Mutating a minibinder against a Bowmanella DUF6795 protein

An arginine sits on a loop of the target, a DUF6795 domain-containing protein from Bowmanella, at a site it shares with several tyrosines and acidic residues. Facing it is a helical minibinder of 73 residues. All structures and outcomes here are computed predictions, and none has been tested by experiment.

Target sequence: MGFFKKCMFSAVEGTVLSDGKPVEGVKVKRRYLWGAAEEEKIDYTTTNSAGRFSFPALYSSSLSVSLLPLHEAGVNQYIIFEYDNKEFDGWSFRKRNYELGGEKGESPLNLVCDLTSSAQINEDGGYLEDYYGVCKVVK

Starting binder: GPVMEQFQRLKDSGEDDVLFAKIREFGRLAGAEALADRIIAFAKKTDDAHKFLFHVMMNATDTQLKTFHEVFQ

A model of the two together, with the target as the first chain:
């Protein structure tokens, strides 16, 4: 049922590069914080020989949040890469809805992330749509 | 955009007190003085305009973020 389950994080498909070359064996940590429910979840994967990683969509529900019909939706989302004893901020975004594909219009969220780039604010249609890190959304 | 540009300019010129005054004005206008205090505390710890804006984005409601951008126009 849609009102019992809220999308915390759409599925993710991504590629990790270093200086434009795919990187195998990058540890990928995904985290969300759902402030209204005081709920945090973390999962992990690693990049394969093509530098690819993926995550399934994550859903959650809360009885107490379900009783707050006018609360503002907000889920803080993070993807962090660990490689060569360094951490890289990949994706930081505040998802302001509970819809699957509600980050950038589709699930999976498709990312290309070059670890040699600088983490930056990425402007995308308005300040509520901005995201931060080394990843870029691709279509 | 204007937030990162003003942050960078004020930090580069050592005008941190002007930056903090703008953040306090946001706090008064948005009714979010506690959030404004936390944003100031973070602004004291970083010179990176991207990290500054990211911190605000991740801690502000939609309405608060709108007001924040308006103050920094």
């Amino acid at each position: 049922m849609g009102f019992f389950k809220k999308c915390m994080f759409s599925a993710v498909e991504g590629t990790v590069l270093s200086d434009g070359k795919p990187v195998e064996g990058v540890k990928v940590k995904r985290r969300y914080l759902w402030g209204a429910a005081e709920e945090e979840k973390i999962d992990y994967t690693t990049t394969n020989s093509a530098g690819r990683f993926s995550f399934p969509a994550l859903y959650s529900s809360s009885l107490s949040v379900s009783l707050l019909p006018l609360h503002e939706a907000g889920v803080n989302q993070y993807i962090i890469f660990e490689y060569d004893n360094k951490e890289f901020d990949g994706w930081s975004f505040r998802k302001r809805n509970y819809e699957l594909g509600g980050e950038k219009g589709e699930s999976p969220l498709n990312l290309v992330c070059d670890l040699t780039s600088s983490a930056q604010i990425n402007e995308d249609g308005g300040y509520l749509e901005d995201y931060y890190g080394v990843c870029k959304v691709v279509k | 955009g204007p937030v990162m540009e003003q942050f960078q300019r004020l930090k580069d010129s050592g005008e941190d007190d002007v930056l903090f005054a703008k953040i306090r004005e946001f706090g008064r206008l948005a009714g979010a003085e506690a959030l404004a205090d936390r944003i100031i505390a973070f602004a004291k710890k970083t010179d990176d305009a991207h990290k500054f804006l990211f911190h605000v984005m991740m801690n502000a409601t939609d309405t608060q973020l709108k007001t924040f951008h308006e103050v920094f126009q």

At the start, the binder's fourth helix lays H50, L53, F54, M57 and M58 against the target's strands. The following loop and fifth helix meet the target's E72, Y127, L128 and that arginine, R96. Each mutant is compared with its parent, the best design so far.

Is the M57H mutant predicted to bind more tightly than the parent? No, less tightly. In the fourth helix, methionine rests against target I121 and D130. Histidine keeps D130 and the backbone hydrogen bond to target R96, but leaves I121 for target Y127, bonding to its backbone. The new bond apparently does not repay the loss of a nonpolar side chain.

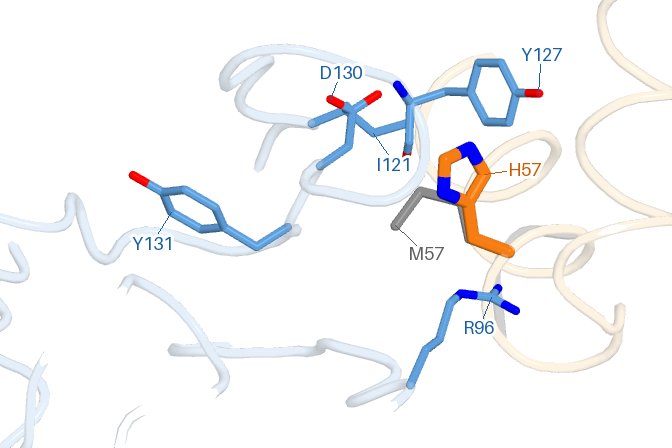
M57H near target R96, I121, Y127, D130 and Y131, with the old side chain gray, the new one orange and target residues blue. These views use one predicted model apiece and draw its polar contacts as dashes; the description keeps to bonds found in a majority of the models.

Is M58L with D62P an improvement for binding? No, it is predicted to be a large step backward. Binder M58 reaches target N76, Y78, S92, F93 and R94, whereas leucine lies against only N76 and Y78. Proline, at the start of the fifth helix, gives up the salt bridge to target R96 and, having no amide hydrogen, the backbone bond to target E72. Either mutation could be responsible.

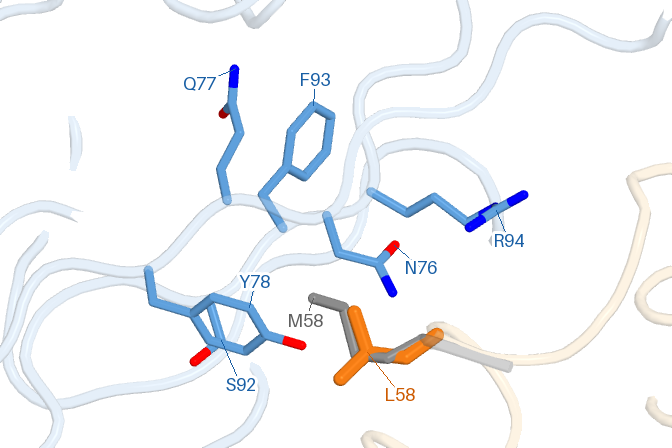
M58L among target N76, Q77, Y78, S92, F93 and R94.

What is the expected effect of K51E? It is expected to enhance binding, and this mutant becomes the parent. The position, in the fourth helix, only grazes the target, at Y132 before and I121 after. Nearby, binder F54 gains target I121 and D130, and binder H50 trades target Q120 for E123, while binder G1 and M4 lose contacts. The charge reversal may act indirectly, since its own contacts do not explain the gain.

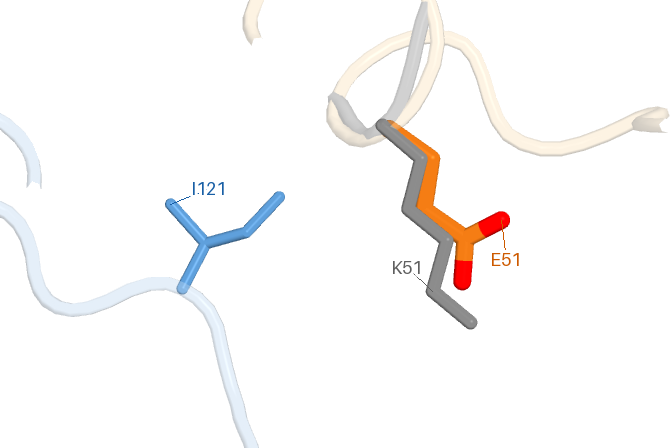
K51E beside target I121, with the old binder laid onto the new pose.

Are T61W and T63K likely to make the binder stickier? No, likely far less sticky. Tryptophan in the loop touches target E72 as threonine does, but lysine loses the backbone and side-chain hydrogen bonds that binder T63 makes to E72. The binder also shifts on the target. The lost bonds, the added bulk or both may be to blame.

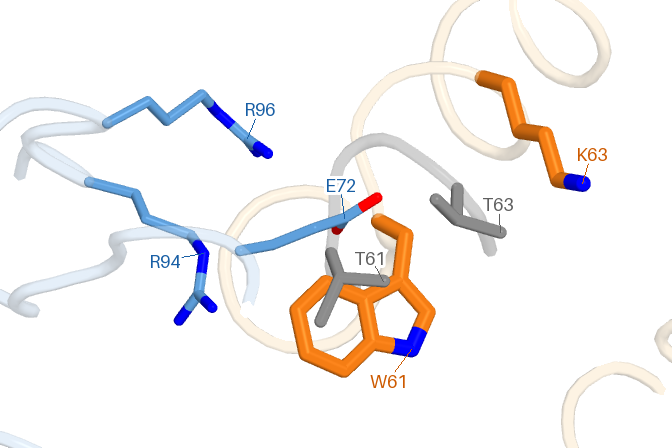
T61W and T63K with target E72, R94 and R96.

Is the binder improved by A60Y? It appears not, as predicted binding worsens sharply. This loop residue bonds to target R94 and R96 through its backbone in both versions, and the ring adds no contact of its own. The contacts leave the drop unexplained, though a large side chain may suit this turn poorly.

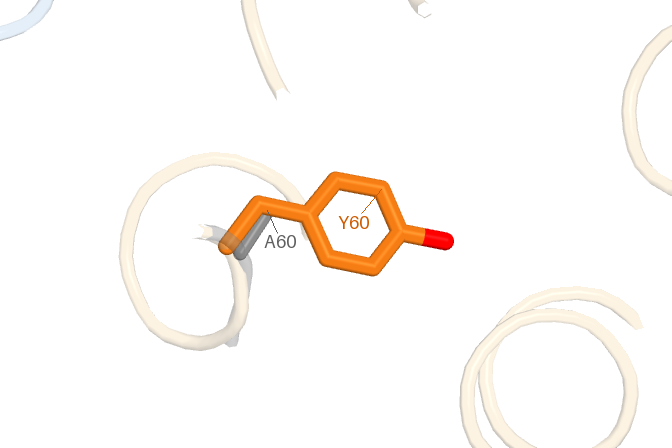
A60Y, with no target residue close enough to be drawn.

How is binding affected by L53Y? Negatively, and by a wide margin in the prediction. Leucine in the fourth helix touches target Y127, while tyrosine meets target I121 and hydrogen-bonds to D130. Among other rearrangements, binder F54 loses those same two partners, so the larger ring may be displacing its neighbor.

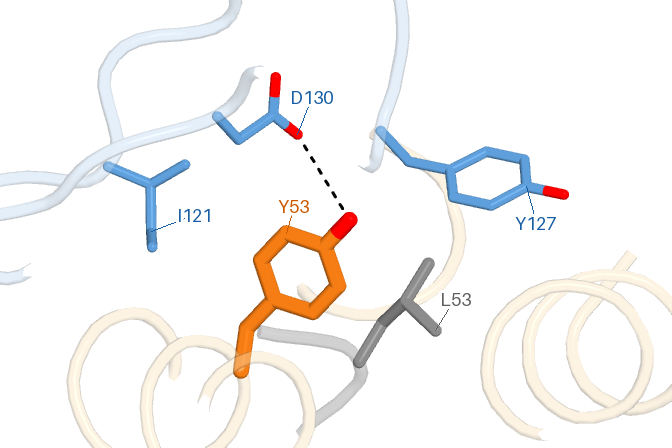
L53Y with target I121, Y127 and D130.

Does the mutant carrying M58S and L65M bind more tightly than the parent? No, it is predicted to bind far less tightly, and it cannot be placed reliably on the target. In the parent, M58 spreads across the target's strands, while L65 in the fifth helix only brushes target R96, Y127 and L128. Shrinking M58 to a polar serine is the likelier cause, although it is not tested alone.

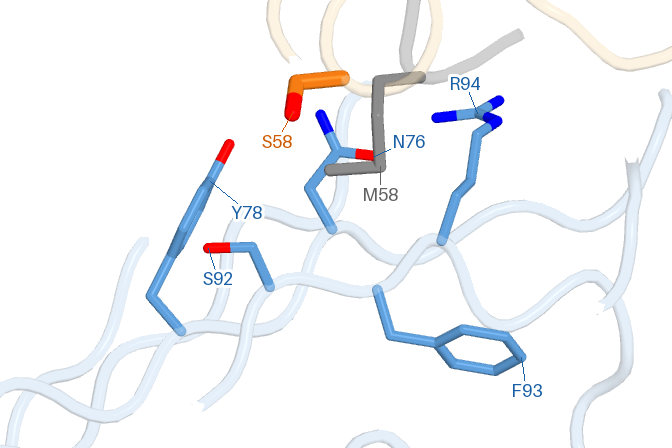
M58S with target N76, Y78, S92, F93 and R94.

Is M58V with D62S an improvement over the parent? No, modelled binding takes a step backward. Valine keeps the backbone bonds, but its short side chain reaches only target N76. Serine gives up the salt bridge to target R96, while replacing a like-charge approach to target E72 with a hydrogen bond and touching target L128. The lost reach at binder position 58 plausibly outweighs any such relief.

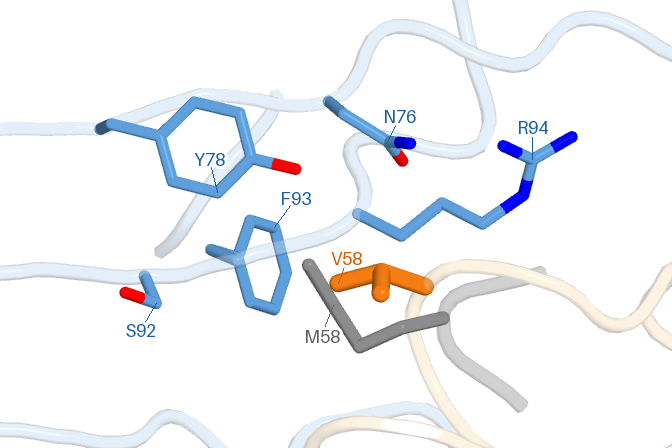
M58V with target N76, Y78, S92, F93 and R94.

What should be expected from L65M with H69F? Essentially no effect on predicted binding, so the parent stays. In the fifth helix, methionine settles against target L128, and phenylalanine keeps histidine's contact with target Y127 without its hydrogen bond. Both positions seem tolerant, unless the changes cancel. This also points further toward M58S as the cause of the earlier collapse.

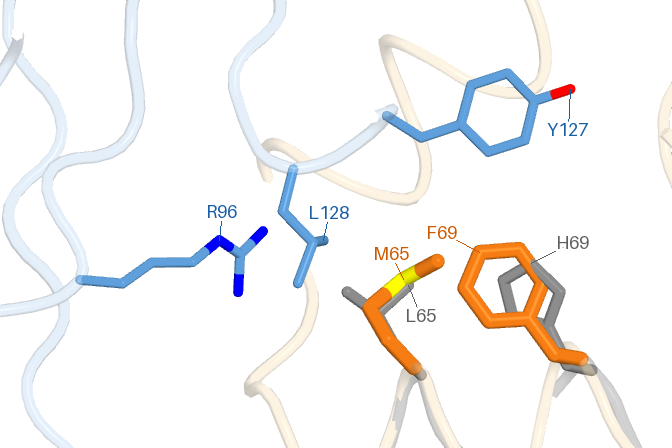
L65M and H69F with target R96, Y127 and L128.

Are F54I and L65K likely to make the binder stickier? No, likely much less sticky, and no dependable bound arrangement emerges. The parent's F54 lies against target S92, I121, D130, Y131 and Y132. Isoleucine branches close to the backbone and may fit poorly there, while lysine brings a positive charge near target R96. The two effects cannot be separated.

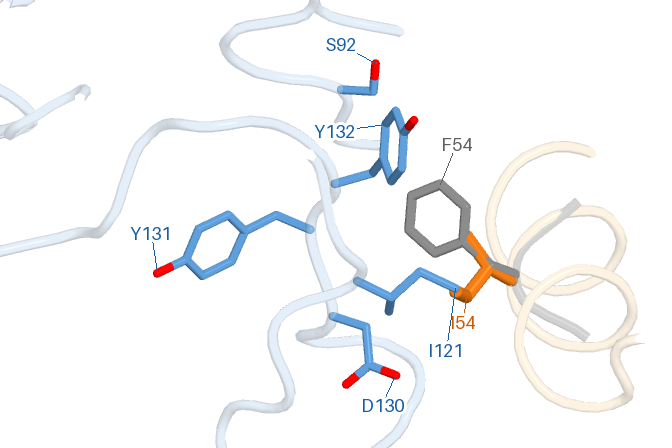
F54I with target S92, I121, D130, Y131 and Y132, the mutant laid onto the earlier design's pose.

Is the binder improved by F54A with T61S? It appears so, as predicted binding strengthens, and both mutations join K51E in the parent. Alanine keeps only target Y132, and serine just skims target E72 and R96. Elsewhere, binder G1, M4 and H50 regain target E123, I121 and Q120, respectively, while other contacts disappear. Smaller side chains may let the binder settle better, but the contacts offer no clear explanation.

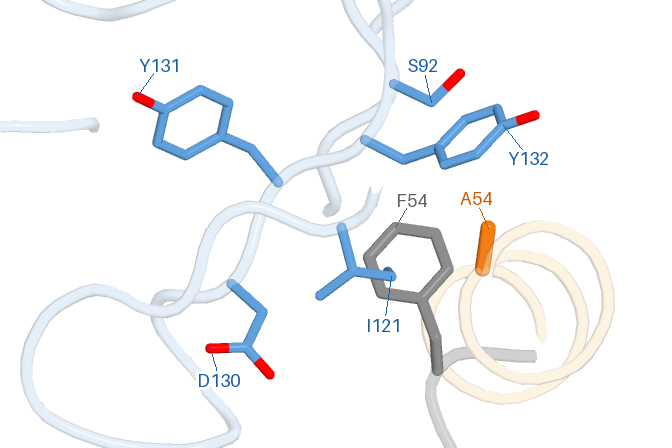
F54A with target S92, I121, D130, Y131 and Y132.

How is predicted binding affected by M57F? It isn't, really, and the parent is kept. Like methionine, phenylalanine touches target I121, D130 and Y131 and bonds through its backbone to target R96. Set beside M57H, this suggests that a ring is acceptable here if it is nonpolar.

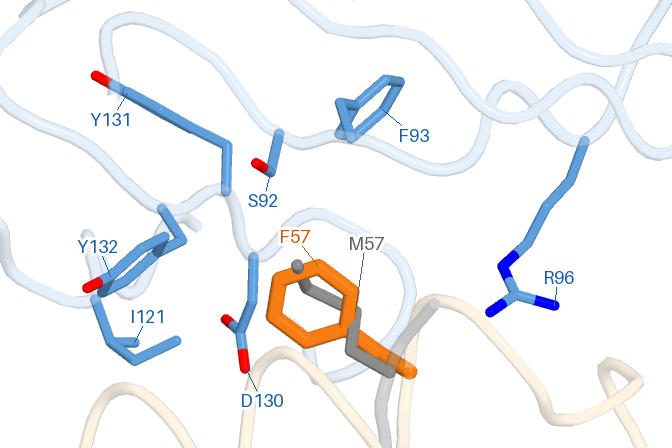
M57F with target S92, F93, R96, I121, D130, Y131 and Y132.

Is the mutant with A54H and D62T predicted to bind more tightly than the parent? Yes, more tightly, and both mutations are carried forward. Histidine retains target Y132 and reaches target S92 with a hydrogen bond. Threonine replaces the salt bridge to target R96 with a hydrogen bond, and keeps the backbone bond to target E72 without putting a negative charge beside it. Either change could supply the gain.

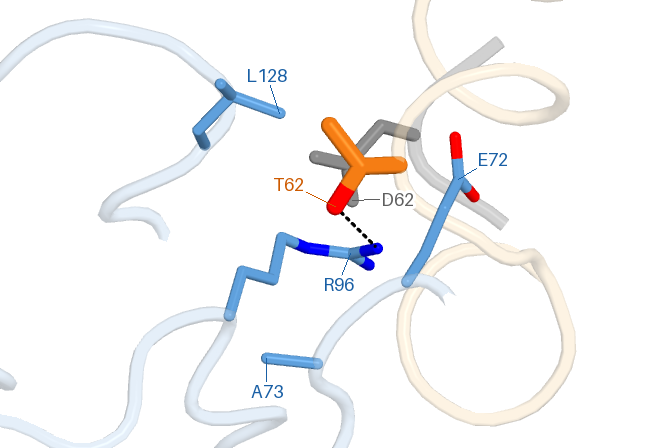
D62T with target E72, A73, R96 and L128.

Is M57L an improvement over the parent? No, its predicted binding is on par, so methionine stays. Leucine loses target Y131 but retains target D130 and the backbone bond to R96. Nonpolar character again seems to matter more here than exact shape.

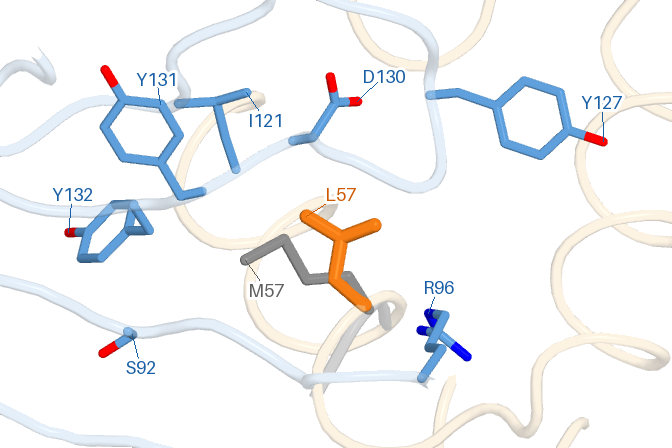
M57L with target S92, R96, I121, Y127, D130, Y131 and Y132.

What is the expected effect of M58I with A60W? The pair is expected to diminish binding greatly. Isoleucine keeps most of methionine's partners but loses target S92. Tryptophan loses the backbone bond to target R94, and neighboring binder S61 loses its bonds to target E72 and R96. A disturbed loop would agree with A60Y, though isoleucine may contribute too.

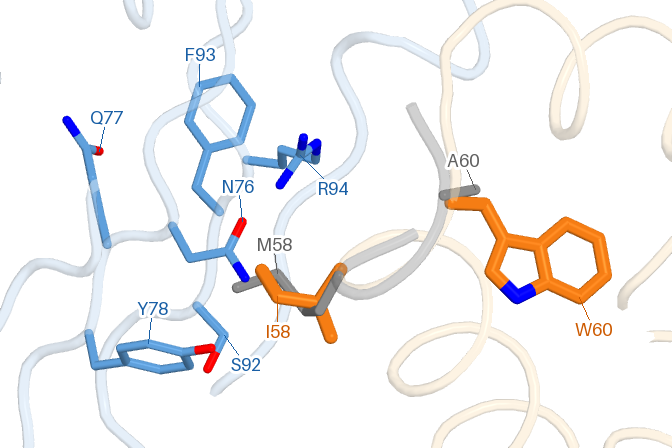
M58I and A60W with target N76, Q77, Y78, S92, F93 and R94.

Are L53E and L65W likely to make the binder stickier? No, binding is likely unchanged, and neither is kept. Glutamate still touches target I121 but sits near the like charges of target E123 and D130. Tryptophan stays against target R96 and Y127, leaves L128 and adds a hydrogen bond to the Y127 backbone. A gain may offset a penalty, or both mutations may be neutral.

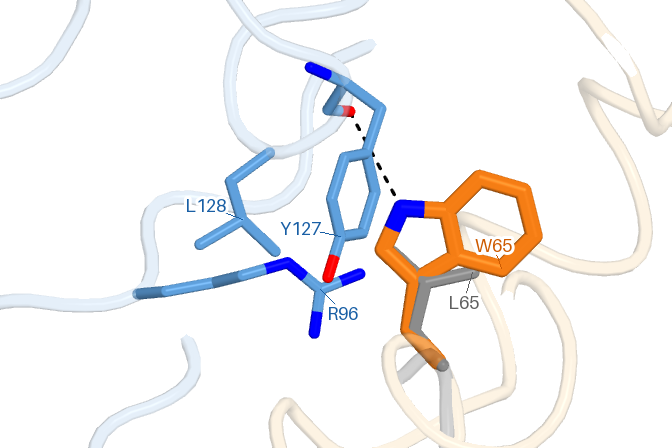
L65W with target R96, Y127 and L128.

The best design overall carries K51E, F54H, T61S and D62T relative to the start. It is predicted to bind far better than the starting binder, with a confidently modelled interface.

Final binder: GPVMEQFQRLKDSGEDDVLFAKIREFGRLAGAEALADRIIAFAKKTDDAHEFLHHVMMNASTTQLKTFHEVFQ

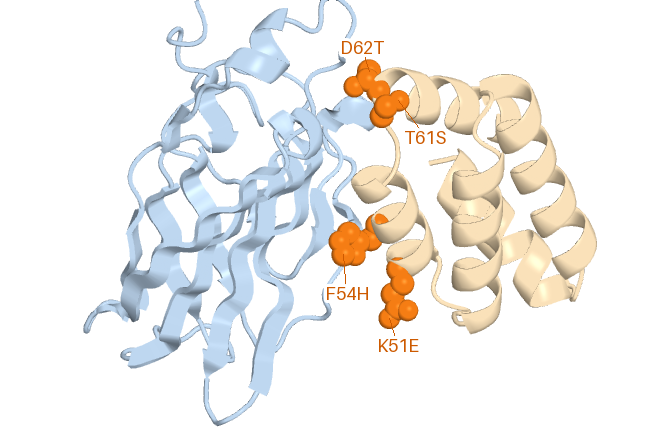
The whole final complex, with the target pale blue, the binder pale orange and the side chains that differ from the start as orange spheres.

The predictions favor a binder whose fourth helix places M58 across target N76, Y78, S92, F93 and R94. Every mutant replacing that methionine fares worse, although each carries a second mutation. Binder position 57 favors a nonpolar side chain, with methionine, phenylalanine and leucine all serving and histidine falling short. Binder H50 and L53 cover target I121, and glutamate is favored over lysine at binder position 51. At position 54, alanine and then histidine, which bonds to target S92, each appear in an improved pair.

In the binder's loop and fifth helix, the predictions favor small residues, A60, S61, T62 and T63, whose backbones and hydroxyl groups bond to target E72, R94 and R96. Binder positions 65 and 69, near target Y127, seem to accept other large, uncharged side chains. The clearest things to avoid in the binder are tyrosine at 53 and a bulky ring at 60. Paired mutations also cast doubt on isoleucine at 54, tryptophan at 61, proline at 62 and lysine at 63 or 65.